# Tuning a minibinder against a DUF3168 domain-containing protein

An arginine-rich surface poses an awkward chemical problem. Each arginine ends in a charged group that can pair with a carboxylate, but water competes for both partners, and the flat tip and long stem can also lie against nonpolar side chains. A binder has to strike a balance between charge pairing and burial.

The target here was a DUF3168 domain-containing protein from Microbacteriaceae, and the binder was a helical miniprotein of 93 residues. All structures and binding effects described here were computed, and none was measured.

Target sequence: MRFADVEAAVIPFIKARAGGVTVSTKVPATRPATFVRAWANGGAAINRVLEDVQVTVDVWAPSQPAASALAATIRTAFLNDLQAAFPLVRGVSEVTRPYSQPDETSERYRATYSLRVRATRT

Starting binder: SREEEIEKAFKKLDELINKDPLDLEKVLDALDDTYELISDSTPENQQRFVDLLLKSYRKVKETGDPAKIKEIRKHILEFTIPGVDFKALLAQQ

Predicted starting complex, target first:
């Protein structure tokens, strides 16, 4: 059985819906004013055909309203569109809704999702 | 509904098990599709899955193809269902 590379799927998915902002699995060395980090940061196999993958999405923007709005856009996309875009994602649930987690110099919102992913035979 | 999806999956699995000639790849895919739906379902659905799984194993054994028998055995032994010892069940077949 082989599980899909969730990170490889979610990065372009977010880019398409976030208006072309930088989206990556890491914080870039030179930070744009607005950017998104999304990465798989946990989960567990359920059985032979299913696993749960935890994905965290961080959104930085110049203002709290801008960060909150972008996080809400991504939230809507995950909850409503992700399964249709990637049929091997069998479910999406919210672990934490977007919340403010600023650093010293930037507005940041963080959300965490649990994606139920179907394995395929090899 | 969920129950309708489960019934449809069981019917498709049974059709593939009974097809002559047997298409092992399609049977294995249908076992996985059905397992996805019933692994967290009622004991009745889980027992029905086990019954069809054992039927599929017997059908593959009837082909006499050692490679196919090895393949389906390996596949079956990776399933988990509460209270079911697949290794013991396959040994009884």
């Amino acid at each position: 059985m082989r599980f899909a590379d969730v990170e490889a799927a979610v990065i372009p998915f977010i880019k398409a819906r976030a208006g072309g902002v930088t989206v990556s699995t890491k914080v870039p060395a030179t930070r744009p004013a607005t950017f998104v980090r999304a990465w798989a940061n946990g989960g567990a196999a359920i059985n032979r055909v299913l696993e749960d993958v935890q994905v965290t999405v961080d959104v930085w923007a110049p203002s709290q309203p801008a960060a909150s709005a972008l996080a809400a856009t991504i939230r809507t996309a995950f909850l409503n569109d992700l399964q249709a875009a990637f049929p091997l994602v069998r479910g999406v649930s919210e672990v934490t809704r977007p919340y403010s987690q600023p650093d010293e110099t930037s507005e940041r919102y963080r959300a965490t999702y649990s994606l139920r992913v179907r394995a395929t035979r090899t | 509904s969920r129950e309708e999806e489960i019934e449809k999956a069981f019917k498709k699995l049974d059709e593939l098990i009974n097809k002559d000639p047997l298409d092992l790849e399609k049977v294995l895919d249908a076992l996985d599709d059905t397992y996805e739906l019933i692994s967290d379902s009622t004991p009745e659905n889980q027992q029905r899955f086990v019954d069809l799984l054992l039927k599929s194993y017997r059908k593959v054994k009837e082909t006499g193809d050692p490679a196919k028998i090895k393949e389906i055995r390996k596949h079956i032994l990776e399933f988990t269902i509460p209270g079911v010892d697949f290794k013991a069940l396959l040994a009884q077949q």

On the target, the site comprised the strand residues I46, N47, L50, R90, R116 and R118 and the loop residues M1, R48, V49 and R121. The binder faced it with helix 2 (E25, L28, D29, D32, D33, Y35 and E36), helix 4 (H75 and E78) and the loop residue F79. Each candidate was made from the current lead, the best design up to that point, and compared with it.

## Y35N

The first candidate put asparagine in place of binder Y35, on helix 2, whose ring had rested against target N47 and V49. If tested, Y35N would be expected to come out behind the starting design.

The asparagine still touched target V49 but no longer reached N47. A short polar amide was probably a poor cover for a patch that included a valine. The tyrosine stayed.

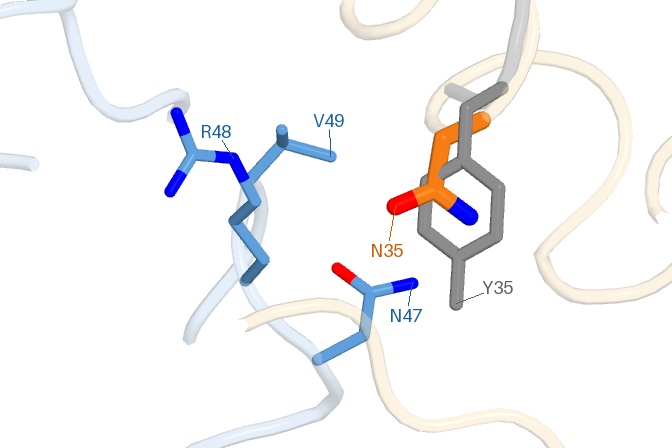
Binder mutation Y35N beside target N47, R48 and V49, with the old side chain in gray, the new one in orange and target residues in blue. Dashes in these pictures mark polar contacts in a single prediction; the text follows the consensus of the predictions, so the two can differ.

## Y35L

The same tyrosine, lying over target N47 and V49, was next changed to leucine. For this variant, the predicted strength of binding grew.

Leucine retained both neighbors, so the list of contacts alone did not explain the gain. A compact, wholly nonpolar side chain may simply have fitted against the valine better than the ring had. Y35L became the current lead.

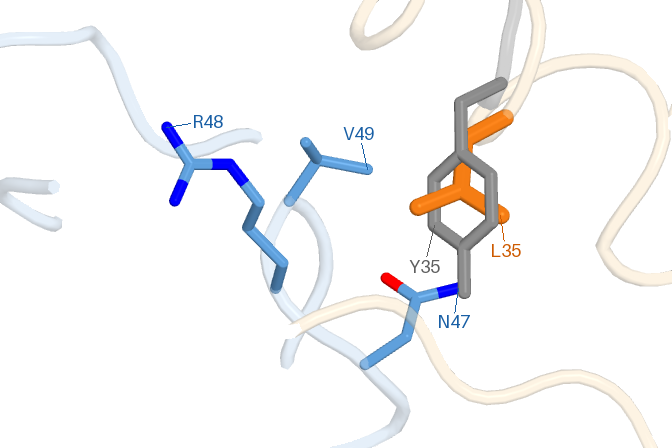
Binder mutation Y35L with target N47, R48 and V49.

## E36D

Binder E36, next along helix 2, lay against target L50 and R90 and formed salt bridges with R90 and R118. Aspartate kept the charge on a side chain one methylene shorter. Carrying E36D, the binder was severely impaired in predicted binding.

Both salt bridges survived, and the aspartate sat against both arginines, but the contact with target L50 was gone. I would infer that charge alone was not enough here: glutamate's extra length probably let it cover the leucine while meeting the arginines at a comfortable distance. E36 was retained.

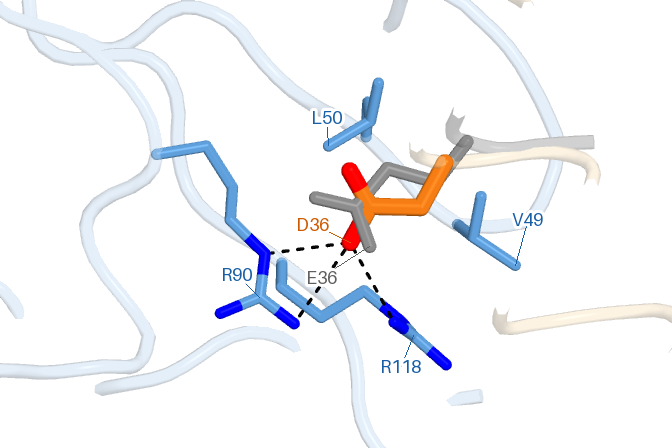
Binder mutation E36D among target V49, L50, R90 and R118.

## L31S

This candidate placed serine at binder L31, a helix 2 residue with no lasting contact with the target. All told, the L31S variant was predicted to bind much as the current lead did.

The serine made no steady contact either. The salt bridge from binder E25 to target R121 dropped out of the model, at no evident cost. With nothing gained, the mutation was set aside.

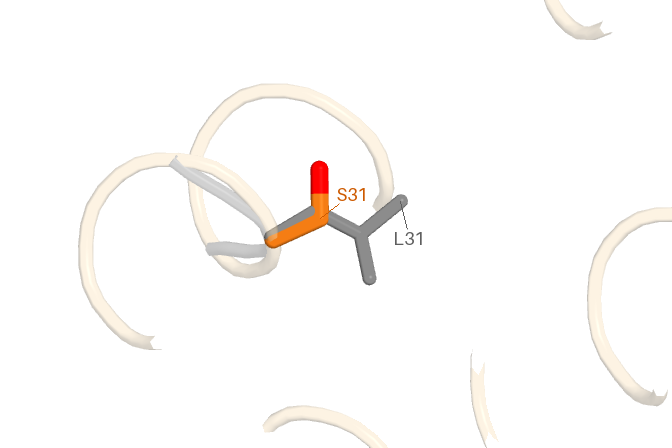
Binder mutation L31S, with no target residue near enough to be drawn.

## D29A/H75Y

Two mutations came together here. Binder D29, on helix 2, had formed a salt bridge with target R121, while binder H75, on helix 4, had leaned on target R48 and hydrogen-bonded to it. The pair amounted to an upgrade in predicted binding.

The alanine only grazed target R121, and the tyrosine lay against R48 without the hydrogen bond. Nearby, binder D32 took up a salt bridge with target R121 and a contact with M1, and binder L35 came against target R48. The interface may have settled more snugly, with one aspartate taking over from another, but the credit could not be divided between the mutations. Both went into the current lead.

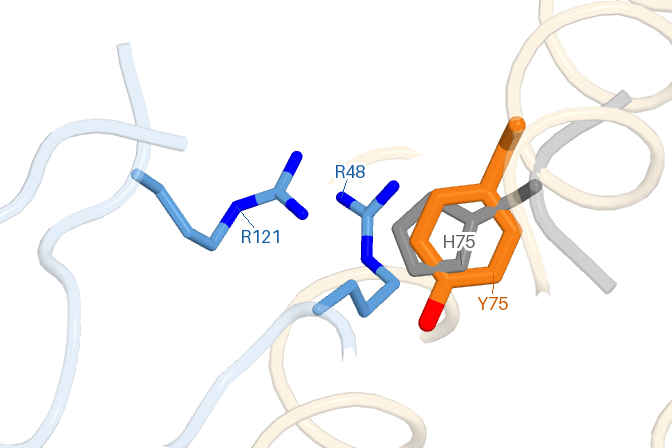
The H75Y mutation of the D29A/H75Y candidate, with target R48 and R121.

## Q47K

Binder Q47, on helix 3, had no regular partner on the target and was changed to lysine. Modelled in the complex, the Q47K variant seemed no different as a binder.

The lysine likewise stayed clear of the target, presumably too far from the arginines for its positive charge to matter. The mutation was not kept.

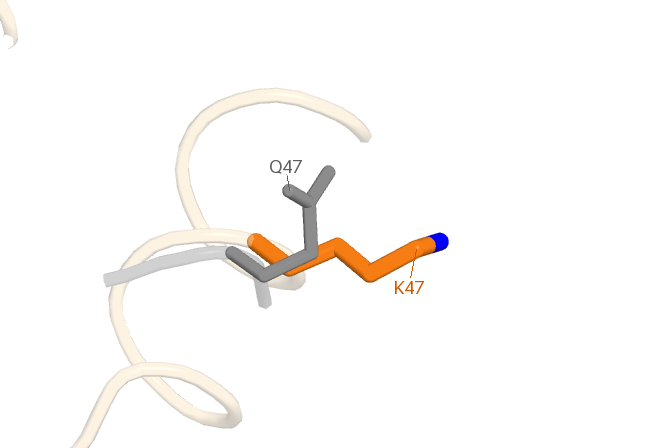
Binder mutation Q47K, which has no target residue close enough to show.

## F79V

Binder F79, in the loop after helix 4, had rested against target R48 and was cut back to valine. In a test, F79V would be expected to come out ahead of the current lead.

The valine hardly reached target R48, and no new contact appeared to account for the gain. One possibility is that the phenyl ring had crowded an arginine already attended by binder D32, L35, Y75 and E78. F79V was carried forward.

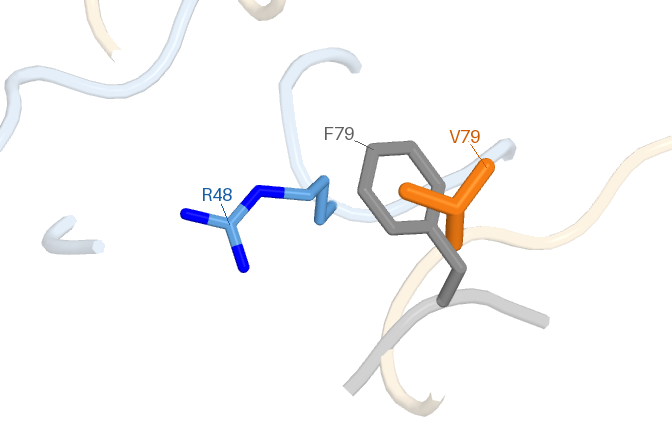
Binder mutation F79V next to target R48.

## L28F/L35F

Two leucines of binder helix 2 became phenylalanines. L28 had only brushed target R121, whereas L35 had covered target N47, R48 and V49. For the double variant, predicted binding strength shrank sharply.

On paper, much looked favorable: F28 lay against target R121, F35 kept the leucine's neighbors, and binder Y75 gained a hydrogen bond to target R48. However, binder D32 lost target M1, and binder E36 no longer lay closely against target R118. The added bulk may have shifted helix 2 from its seat, though neither ring could be blamed individually. Both leucines stayed.

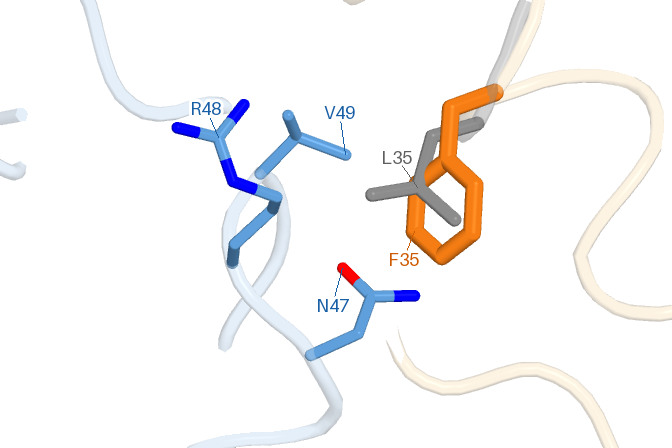
The L35F mutation of the L28F/L35F candidate, with target N47, R48 and V49.

## D33W

Binder D33, on helix 2, formed a salt bridge with target R118 and was exchanged for tryptophan. With D33W, the binder was badly impaired in computed binding relative to the current lead.

An indole can stack on an arginine, but this one made only glancing contact with target R90 and R118. The binder had apparently surrendered a charge pair and received almost no burial in return. D33 remained.

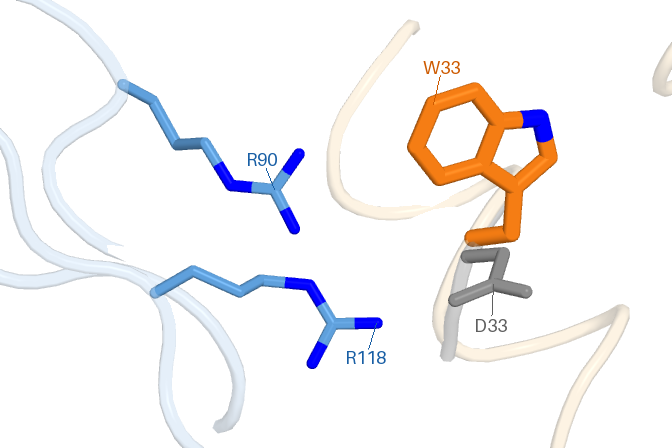
Binder mutation D33W near target R90 and R118.

## E36K/E78R

This candidate reversed two charges. Binder E36 had bridged target R90 and R118 while touching L50, and binder E78, on helix 4, had paired with target R48. Overall, the variant was predicted to bind far more weakly.

No reliable placement on the target emerged, so there were no new contacts to interpret. Repulsion was the natural suspect, since both positive side chains would have faced arginines in the earlier arrangement. Their separate shares were unknown, and both were discarded.

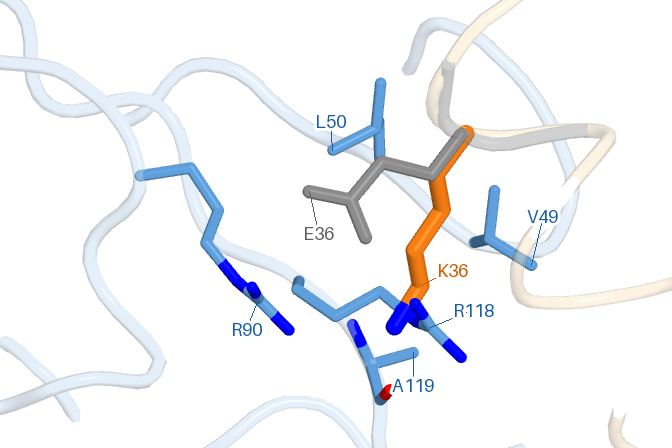
The E36K mutation, with the E36K/E78R variant laid onto the earlier design's pose, beside target V49, L50, R90, R118 and A119.

## Y75F

Binder Y75 lay against target R48, and changing it to phenylalanine removed only its hydroxyl. This was a neutral mutation for predicted binding.

The phenylalanine kept the contact with target R48, suggesting that the ring did the useful work and the hydroxyl was dispensable. The current lead kept its tyrosine.

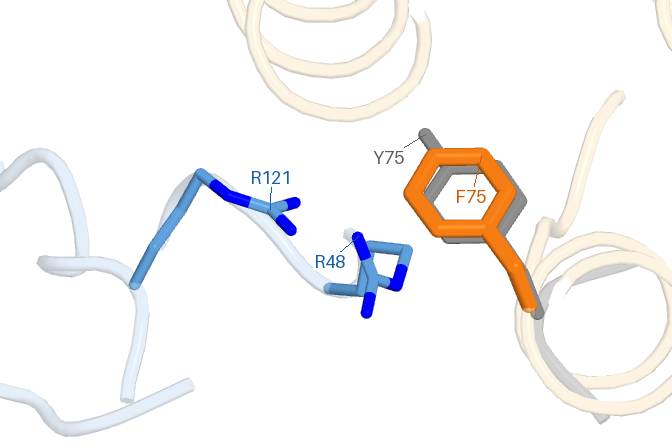
Binder mutation Y75F with target R48 and R121.

## L35Y/E36W

Adjacent binder positions both received aromatic residues. L35 had covered target N47, R48 and V49, and E36 had touched target L50 and paired with R90 and R118. In the modelled complex, the variant appeared to be a much weaker binder.

The tyrosine added a hydrogen bond to target N47, and the tryptophan spread across target V49, L50, L88, R90, V117 and R118. Yet the salt bridges from position 36 were gone, and binder R2 now sat near the like-charged target R90. Binder E25 also lost target R121, and binder D32 lost target M1. Broader contact probably could not replace the charge pairing, although the tyrosine, already less favored than leucine, may have contributed. Neither mutation was kept.

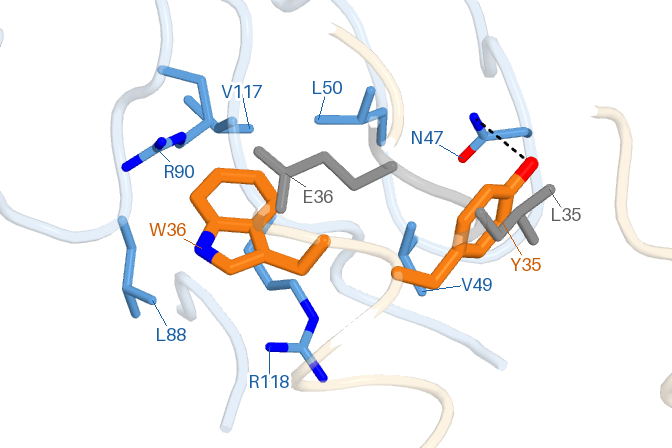
Binder mutations L35Y/E36W amid target N47, V49, L50, L88, R90, V117 and R118.

## A29D/L35Y

This pair restored two starting residues on binder helix 2. A29 had scarcely touched target R121, while L35 had lain over target N47, R48 and V49. Put to the test, A29D/L35Y would be expected to fall far behind the current lead.

The aspartate recovered its salt bridge with target R121, and the tyrosine kept the leucine's neighbors. Binder L28 and D32 closed on target R121, while binder E36 gained contact with target V49 and lay less closely against R118. These changes offered no clear explanation. The loss agreed with the earlier preference for leucine at 35, but the aspartate's part was not isolated. A29 and L35 stayed.

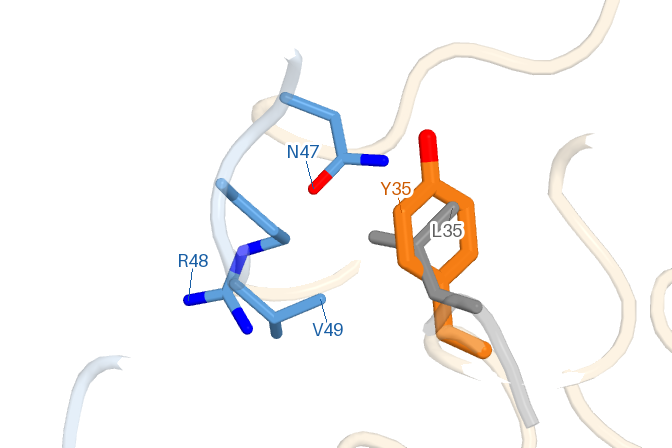
The L35Y mutation of the A29D/L35Y candidate, with target N47, R48 and V49.

## E36Y

Tyrosine was introduced on its own at binder E36, which had sat against target L50, R90 and R118 and paired with both arginines. The predicted strength of binding fell steeply.

The modelling could not settle on a trustworthy complex. Read alongside E36D, this suggested that the position needed both a negative charge and glutamate's particular reach. The glutamate was kept.

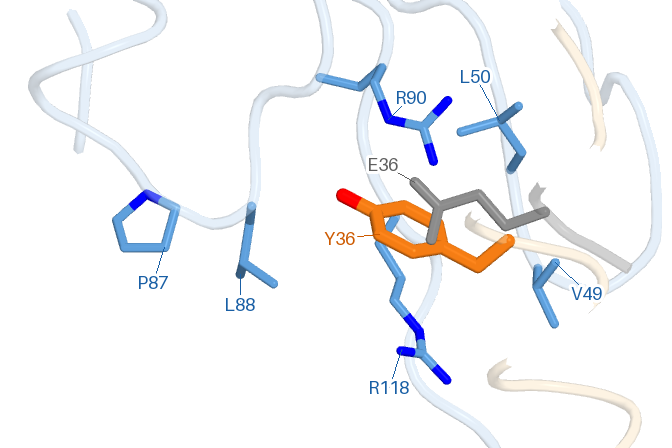
Binder mutation E36Y with target V49, L50, P87, L88, R90 and R118.

## R48Q

The binder's own R48, on helix 3, made no persistent contact with the target and was replaced by glutamine. Carrying R48Q, the binder was essentially unchanged in predicted binding.

The glutamine found no partner either. As with Q47K, a change of charge away from the interface seemed to matter little, and it was not adopted.

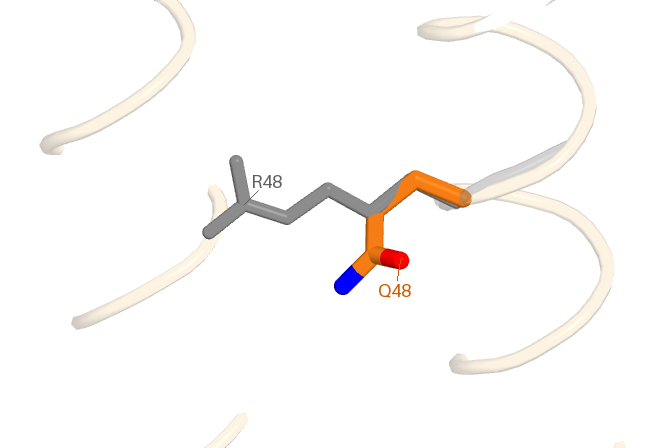
Binder mutation R48Q, with no target residue within drawing range.

## Y75E

Binder Y75, whose ring rested on target R48, was changed to glutamate. On balance, the Y75E variant was predicted to bind more weakly than the current lead.

The glutamate did form salt bridges with target R48 and R121. Meanwhile, binder E25 lost its bridge to target R121, binder D32 lost target M1, and binder E36 eased away from target R118. The new acid may have competed for arginines that already had partners, while giving up the flat surface that tyrosine and phenylalanine both provided. Y75 remained.

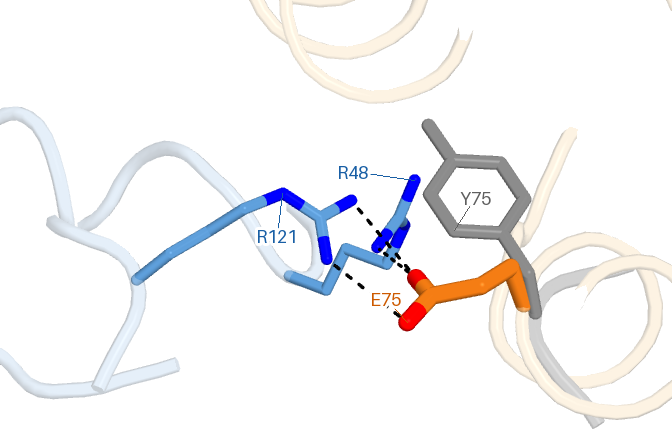
Binder mutation Y75E beside target R48 and R121.

## E25W

Binder E25, on helix 2, formed a salt bridge with target R121 and was replaced by tryptophan. The mutation was a downgrade for predicted binding.

The indole only skimmed target R121, and binder E36 lost some of its contact with target R118. The missing bridge may not have been the whole cause, since it had also vanished in L31S without penalty; the bulky ring itself may have been unwelcome. E25 was retained.

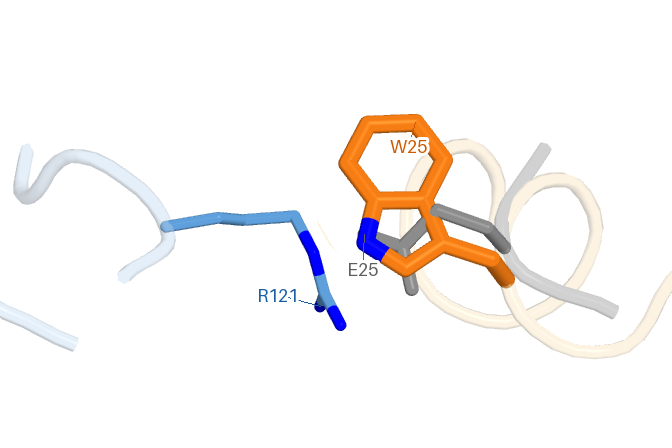
Binder mutation E25W next to target R121.

## The final design

The best design was the lead established by F79V, carrying D29A/Y35L/H75Y/F79V. It was predicted to bind far better than the starting design, and its interface was modelled with confidence.

Final binder: SREEEIEKAFKKLDELINKDPLDLEKVLAALDDTLELISDSTPENQQRFVDLLLKSYRKVKETGDPAKIKEIRKYILEVTIPGVDFKALLAQQ

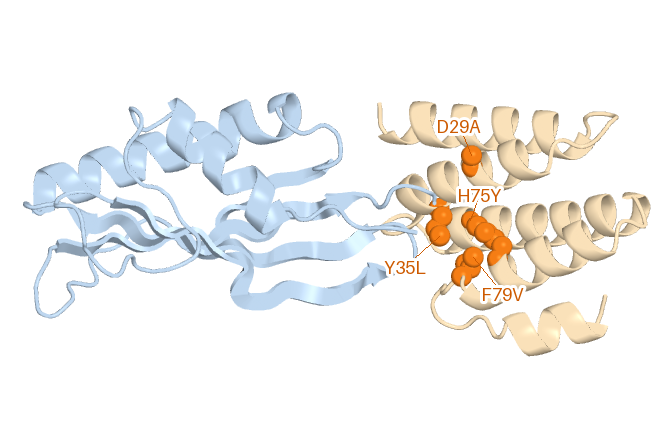
The final complex, with the target in pale blue, the binder in pale orange and the side chains that differ from the start as orange spheres.

## What this target wants from a binder

The predictions favored well-placed acids along binder helix 2. The clearest case was glutamate at 36, long enough to touch target L50 while bridging R90 and R118; every candidate that replaced it fared far worse. Aspartate at 33, paired with target R118, and glutamate at 25, paired with target R121, were both preferred to tryptophan. In the final model, binder D32 bridged target R48 and R121 and touched M1 and V49, binder E78 paired with target R48, and binder S39 hydrogen-bonded to target N47. None of those three was varied alone, so their importance rested on the structure.

Around target N47, R48 and V49, the predictions favored well-fitted, largely nonpolar side chains: leucine at binder position 35, tyrosine or phenylalanine at 75, and valine over phenylalanine at 79. Alanine at 29 belonged to the best design, though it was never assessed separately. Binder positions 31, 47 and 48 tolerated the changes tried.

The computed results argued against positive charges facing the arginines, large rings in place of the paired acids, and a shortened acid at 36. They also argued against adding a carboxylate merely because an arginine was within reach, since several candidates gained salt bridges or other contacts and still lost predicted binding strength.